Researcher: The target is the flagellar protein FliJ from Nevskiaceae, possibly a single domain of it: MNARSTRLQPLQQLASLREDEALRSLAGSERQAAEQAARLRELQRYIEDYSNAMPAQATPALLGNRHAFLARLREAEAYQRRAVEQAQASSEVERARYLLKRRDSGTLEQLAASYRAQERAQAERRSQKELDEIALRRAPTPL

The starting nanobody is: QVQLVESGGGLVQPGRSLRLSCAASGYIGSFLVSAWYRQAPGKQRELVASIISNDITDYADSVKGRFTISRDNGKNTVYLQMNSLKPEDTAVYYCNVGAGEYWGQGTQVTVSS

Co-folded model of the target and the binder:
């Protein structure tokens, strides 16, 4: 059984494996982006709460220490914003890779289906020709 | 569902040390913000220590130099090392993660002769 459609099966299997690998990689990158976004929201919430907890009376030293601490938190926020952006960009790249693998897999499936249709039609033509030859031999002769 | 379990509290003499632990379960990732609070009888709950990004820490003035907050993201656990304990440190200590989102049940620390 070395029909064209059968010879495609190893290629279809390889394309399917590559598509599955790309899908798993995409899912992983999407989880990473969601985790980074959640961490950013945590930090933003902490900064907001800390900022709202201003003491009623404070010395210049206390206010200076508070300002320095907030500056460190805002630097951490800026870093986390970049981490979110990087994770989102990576997810966009992985999505594009997945869609290309899915297209490859779909192209091979369409080609295999076309070959199977051609092979079925050829087999049907051969079978009909054989039946026609049998019917001609059995045709009644005039009397 | 996230669950926090504090441990390490107890009765100790002044000047001694305790290490509190807070283990988080039911959460896949790690928290960026973790903190310890305490509440003495008849008093309001107060922030004792907080840790952000494993390297940004803040402490209440009353515990600076004596307490150290840390965490192990591999075990999803937050620690509070309490050295040179004083009777004034007597309180129920609560673990908090997710910047106020999740709270533990509390562990009693009593510092008494």
């Amino acid at each position: 059984m070395n029909a064209r459609s059968t010879r495609l099966q190893p290629l279809q299997q390889l394309a399917s494996l590559r598509e599955d690998e790309a899908l798993r990689s995409l899912a992983g990158s999407e989880r990473q982006a969601a985790e980074q976004a959640a961490r950013l929201r945590e930090l933003q919430r902490y900064i907001e709460d800390y900022s709202n907890a201003m003491p009623a009376q404070a010395t210049p030293a206390l206010l200076g220490n508070r300002h320095a601490f907030l500056a460190r938190l805002r630097e951490a926020e800026a870093y986390q914003r970049r981490a979110v952006e990087q994770a989102q960009a990576s997810s966009e790249v992985e999505r594009a890779r997945y869609l290309l693998k899915r297209r490859d897999s779909g192209t091979l499936e369409q080609l295999a289906a076309s070959y199977r249709a051609q092979e079925r039609a050829q087999a049907e033509r051969r079978s009909q020709k054989e039946l026609d030859e049998i019917a001609l031999r059995r045709a009644p002769t005039p009397l | 569902q996230v669950q926090l379990v504090e441990s390490g509290g107890g009765l100790v003499q002044p000047g001694r040390s305790l290490r509190l632990s807070c283990a988080a379960s039911g959460y896949i990732g790690s928290f960026l913000v973790s903190a310890w609070y305490r509440q003495a009888p008849g008093k309001q709950r107060e922030l004792v220590a907080s840790i952000i990004s494993n390297d940004i820490t803040d402490y209440a003035d009353s515990v600076k130099g004596r307490f150290t907050i840390s965490r192990d993201n591999g075990k999803n656990t937050v620690y509070l090392q309490m050295n040179s304990l004083k009777p004034e440190d007597t309180a129920v200590y609560y673990c908090n993660v997710g910047a106020g989102e999740y709270w533990g049940q509390g562990t009693q620390v009593t510092v008494s002769s």

Where does it sit?

Modeller: On a helical surface, where the target's charged R39, E42, R45 and R72 accompany its hydrophobic L43, Y46, F69 and L73. Numbering is sequential along each chain, with no antibody scheme. Every structure, gain, loss and unchanged result here is computed rather than measured.

Researcher: With that nanobody as the baseline, what does F31Y+V33L do?

Modeller: In CDR1, F31 rests against target E42, while V33 touches E42 and Y46 and makes a backbone hydrogen bond to E42. The design is predicted to bind worse. It has no reliable placement, and the two effects cannot be separated here.

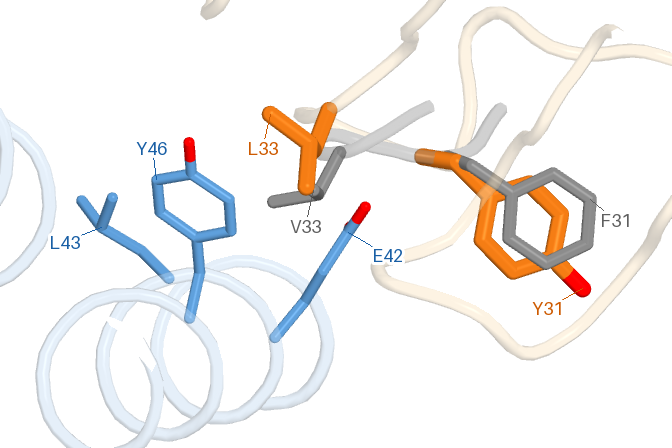
F31Y+V33L near target E42, L43 and Y46, with old side chains gray, new ones orange and target residues blue. Only one of the repeated predictions is pictured each time, with dashes for its possible hydrogen bonds; the discussion ignores those that don't recur across predictions.

Researcher: And V33K alone?

Modeller: This replaces the valine lying against target E42 and Y46. Predicted binding is far worse. No convincing pose emerges, but a long, charged side chain may fit poorly beside that aromatic ring, even with a glutamate nearby.

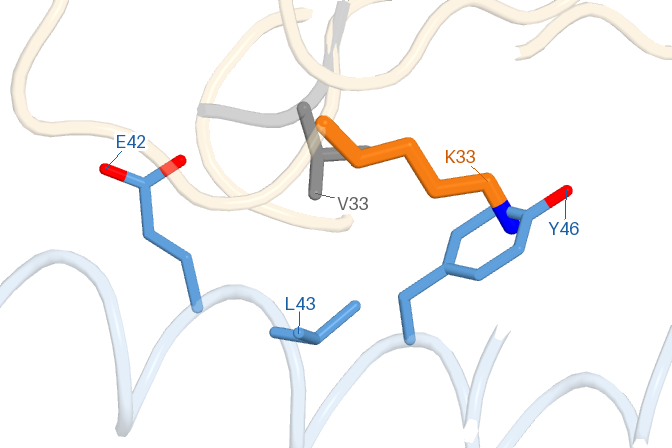
V33K laid onto the baseline pose, with target E42, L43 and Y46.

Researcher: What about V33T+I52N?

Modeller: V33 meets target E42 and Y46, and I52 in CDR2 meets Y46 and L73. The pair is predicted to bind far worse. Its position is uncertain; making both side chains polar plausibly weakens the hydrophobic cover around Y46.

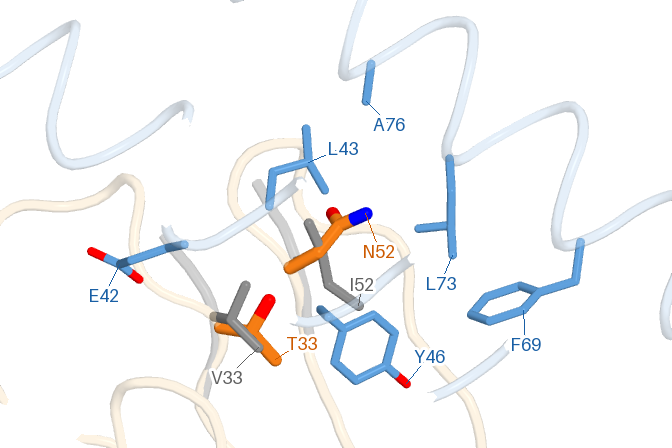
V33T+I52N on the baseline pose, with target E42, L43, Y46, F69, L73 and A76.

Researcher: How does T57V+G98N fare?

Modeller: T57 in CDR2 only grazes target F69, and the backbone of G98 in CDR3 hydrogen-bonds to target R45. The prediction is worse binding, with no dependable contacts to explain it. Glycine might allow a loop shape that asparagine resists.

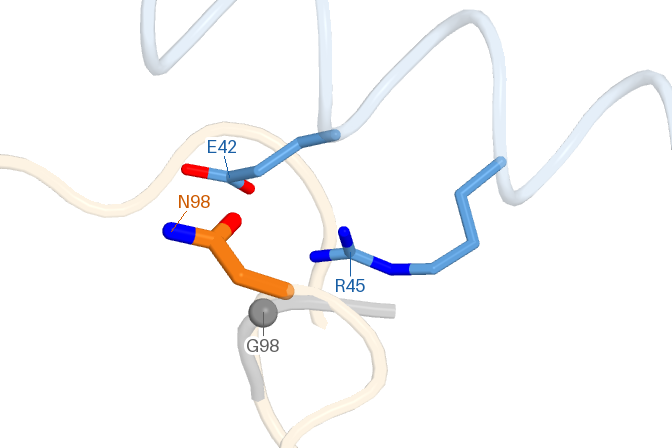
G98N on the baseline pose, with target E42 and R45.

Researcher: What happens with S30Y+A99R?

Modeller: S30 in CDR1 hydrogen-bonds to target R39. A99 in CDR3 touches target Y46 and bonds to R45 through its backbone. This design is predicted to bind far worse. Its pose is unresolved, though both replacements add bulk, and arginine could be repelled by R45.

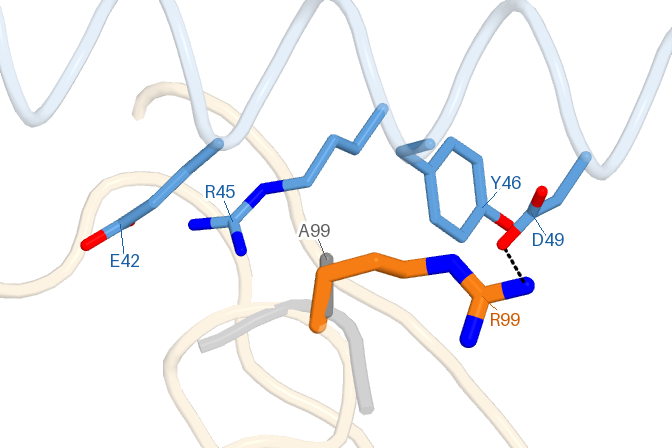
A99R with target E42, R45, Y46 and D49.

Researcher: And L32T+I52V?

Modeller: L32 in CDR1 lies against target R39, E42 and L43, with a backbone hydrogen bond to E42, while I52 touches Y46 and L73. The design is predicted to bind better and becomes the baseline. T32 keeps the bond and the E42 and L43 contacts, and V52 keeps both partners, although binder S50 stops packing against Y46. Smaller side chains may seat the loops more comfortably, but neither mutation can take sole credit.

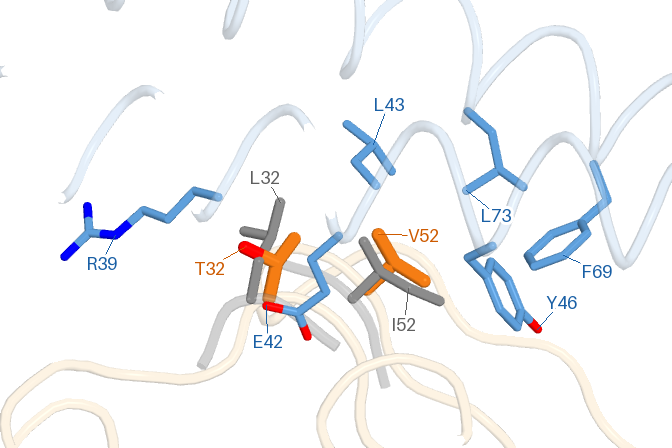
L32T+I52V with target R39, E42, L43, Y46, F69 and L73.

Researcher: From there, what does S30D+I56V do?

Modeller: S30 now just brushes target R39 and E42, while I56 in CDR2 covers target F69, R72 and L73. Binding is predicted to be far worse. That is despite new salt bridges from binder D30 to R39 and from binder E101 to R45. V56 no longer reaches L73, so perhaps those charge pairs cannot repay the lost hydrophobic contact, or the aspartate carries its own cost.

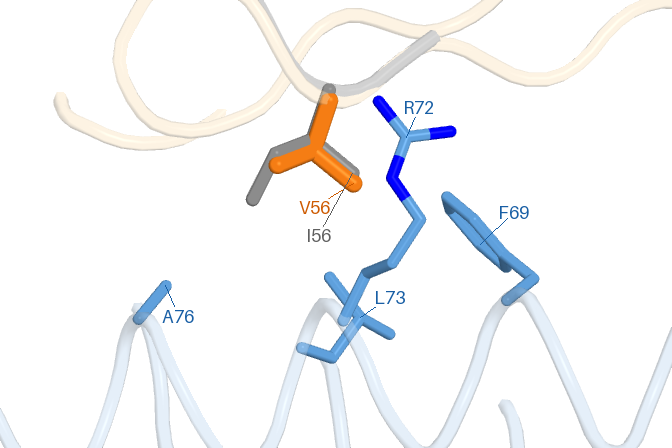
I56V with target F69, R72, L73 and A76.

Researcher: What about V33I?

Modeller: V33 still touches target E42 and Y46, its backbone bonded to E42. With isoleucine, the nanobody is predicted to bind worse. It retains all of that and also reaches target L43, so the contacts do not explain the decline. The space may simply be sized for valine.

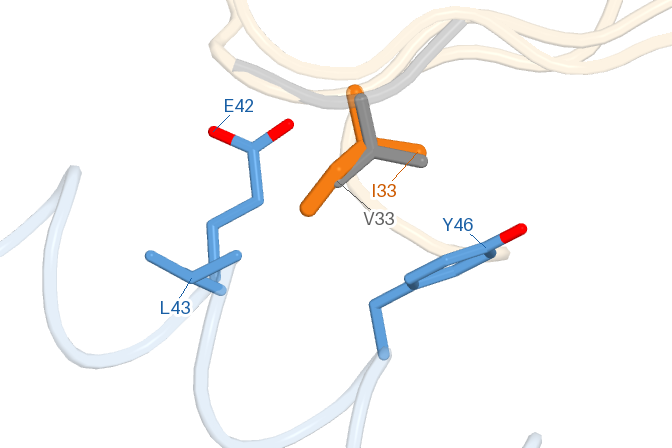
V33I with target E42, L43 and Y46.

Researcher: And D58N?

Modeller: D58 in CDR2 sits against target F69. Predicted binding is better, and N58 joins the baseline. Asparagine keeps that contact, and binder S50 packs against target Y46 again. With shape nearly unchanged, the likely benefit is removing a charge from beside a hydrophobic ring.

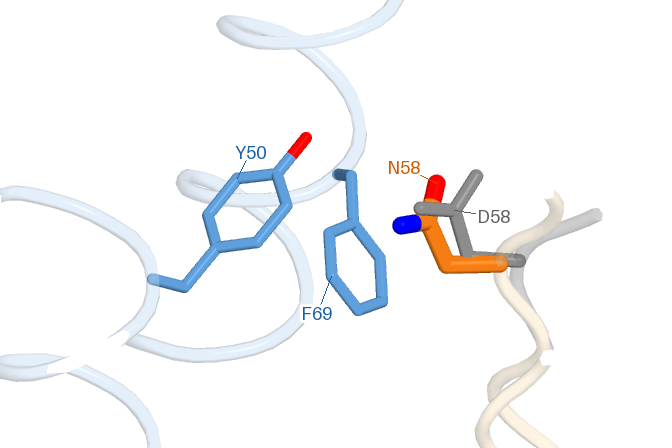
D58N with target Y50 and F69.

Researcher: How does G98D+A99Y fare?

Modeller: Both original residues make backbone hydrogen bonds to target R45, and A99 also touches E42 and Y46. The design is predicted to bind far worse. It finds no trustworthy pose. Although aspartate could attract R45, this stretch of CDR3 may need small residues to bring its backbone close.

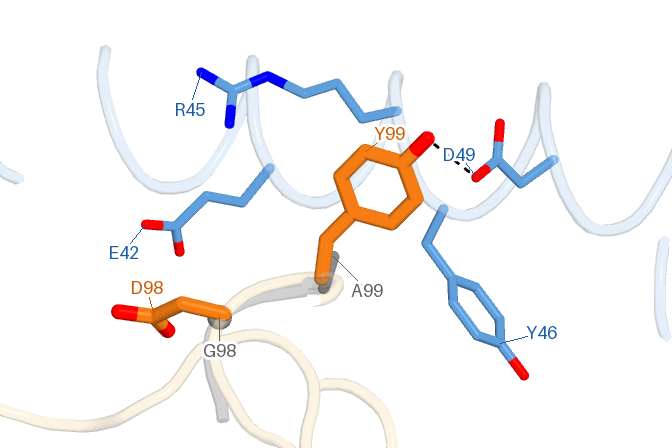
G98D+A99Y with target E42, R45, Y46 and D49.

Researcher: What does T32D+N58D do?

Modeller: T32 bonds through its backbone to target E42, and N58 touches target F69. Far worse binding is predicted. The nanobody moves elsewhere: D32 touches target L111 and hydrogen-bonds to Y115, while D58 touches target L14 and forms a salt bridge with R18. Negative charges near E42 and F69 probably disfavor the original site.

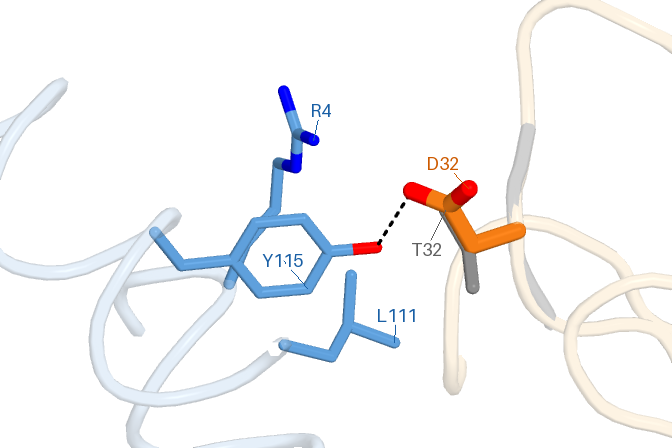
T32D with target R4, L111 and Y115, the old binder laid onto the new pose.

Researcher: And V52F+N58A?

Modeller: V52 contacts target Y46 and L73, and N58 contacts F69. This pair is predicted to bind far worse. Without a credible pose, the cause is unclear: phenylalanine may crowd the interface, while alanine may leave F69 less covered.

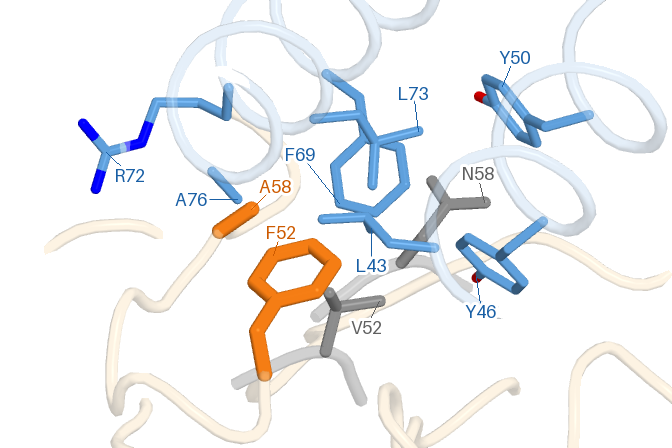
V52F+N58A with target L43, Y46, Y50, F69, R72, L73 and A76.

Researcher: What about S50L+N58W?

Modeller: S50 in CDR2 touches and hydrogen-bonds to target Y46, while N58 rests on F69. The prediction is far worse binding. In an altered pose, L50 meets target F69 and R72, and W58 meets R72. The original arrangement probably cannot hold this much added bulk.

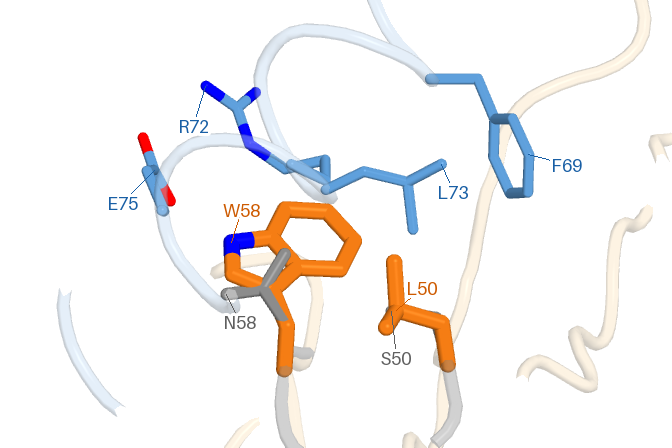
S50L+N58W with target F69, R72, L73 and E75, the old binder laid onto the new pose.

Researcher: What happens with T32N+G98K?

Modeller: The backbones of T32 and G98 bond to target E42 and R45, respectively. The design is predicted to bind worse. N32 keeps the E42 bond and adds packing and hydrogen bonds with target R39, whose bonds to binder S30 and F31 rearrange. K98 touches E42 instead of bonding to R45, while binder F31 loses E42 and A99 loses Y46. Those losses may outweigh the new polar contacts.

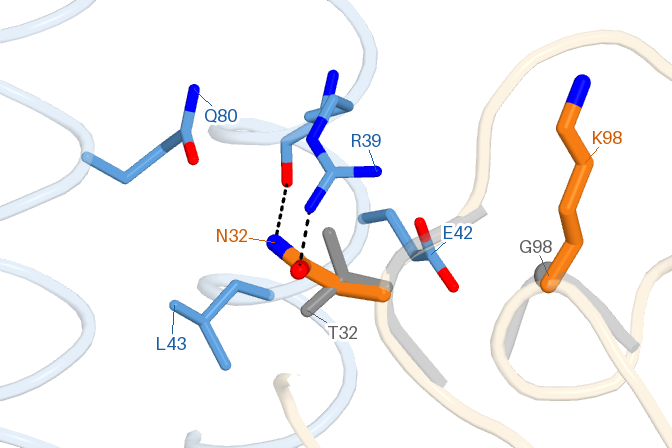
T32N+G98K with target R39, E42, L43 and Q80.

Researcher: And T32V+S50P?

Modeller: T32 has its backbone bond to target E42, and S50 has its packing and hydrogen bond with target Y46. This design is predicted to bind better, so both mutations enter the baseline. V32 keeps the bond and nestles against target R39, E42 and L43, while P50 trades Y46 for F69. Framework L47 now reaches target Y50, and binder N58 and K64 hydrogen-bond to target N65. Valine may improve local packing and proline may reseat CDR2, but their contributions are not isolated.

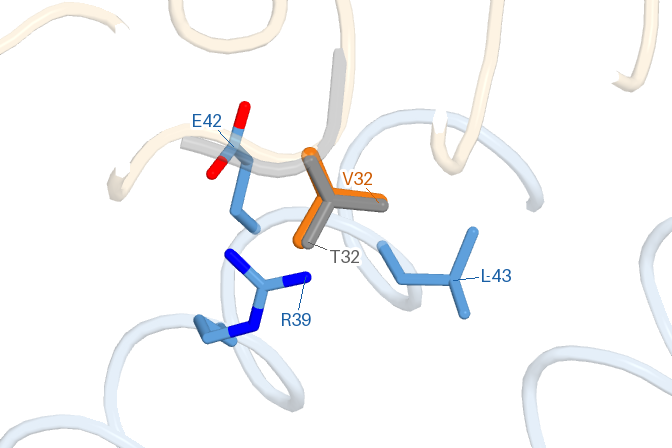
T32V with target R39, E42 and L43.

Researcher: How does G29L fare?

Modeller: G29 in CDR1 makes a backbone hydrogen bond to target R39. Predicted binding gets worse. Leucine finds no consistent partner, and binder L47 and K64 lose their contacts with target Y50 and N65. Glycine may permit a turn that helps position the whole nanobody.

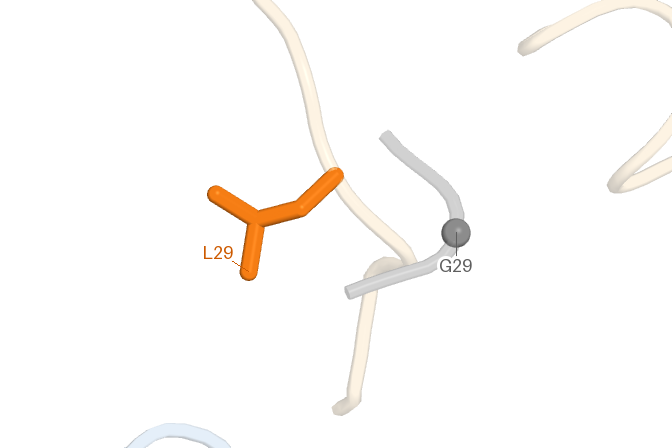
G29L, the old binder laid onto the new pose, with no target residue close enough to draw.

Researcher: What about F31Y alone?

Modeller: F31 leans on target E42. The design is predicted to bind about the same, and the baseline stays. Tyrosine keeps that contact, its hydroxyl apparently adding little, while binder L47 loses target Y50. This suggests that V33L drove the decline in F31Y+V33L, although the baseline differs.

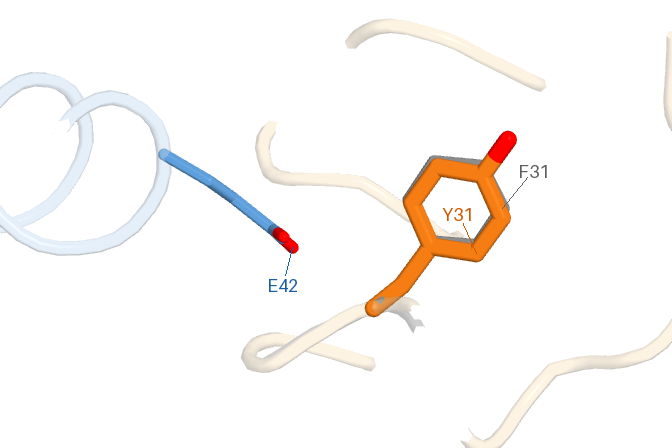
F31Y with target E42.

Researcher: Which design is best overall?

Modeller: The one carrying L32V+S50P+I52V+D58N. It is predicted to bind far better than the start, with moderate confidence in the modelled interface. Its sequence is: QVQLVESGGGLVQPGRSLRLSCAASGYIGSFVVSAWYRQAPGKQRELVAPIVSNDITNYADSVKGRFTISRDNGKNTVYLQMNSLKPEDTAVYYCNVGAGEYWGQGTQVTVSS

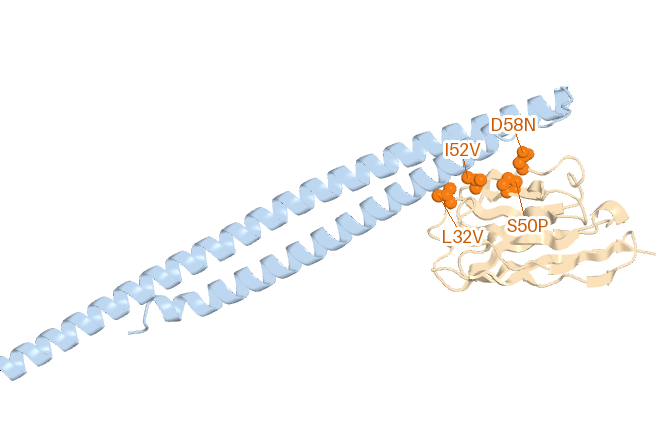
The whole final complex, with the target pale blue, the binder pale orange and side chains that differ from the start as orange spheres.

Researcher: So what does this target want from a binder?

Modeller: The predictions favor compact side chains on its hydrophobic patch and backbone hydrogen bonds to its charged residues. In CDR1, the backbones of G29 and S30 engage target R39, and those of V32 and V33 engage E42. These valines also cover target L43 and Y46, and either phenylalanine or tyrosine serves at binder position 31.

In CDR2, they favor P50, V52 and I56 across target F69, R72 and L73, with the T57 backbone bonded to R72 and neutral N58 beside F69 and N65. Framework L47 and K64 extend the interface to target Y50 and N65. In CDR3, small G98 and A99 suit target R45 and Y46.

The predictions argue against replacing binder G29, enlarging V33 or leaving a negative charge at position 58. Less certainly, because the mutations come in pairs, they disfavor bulk at 50, 52, 58, 98 and 99, a polar residue at 52, aspartate at 30 or 32, and shortening I56. Extra contacts, even salt bridges, do not ensure better predicted binding on this surface.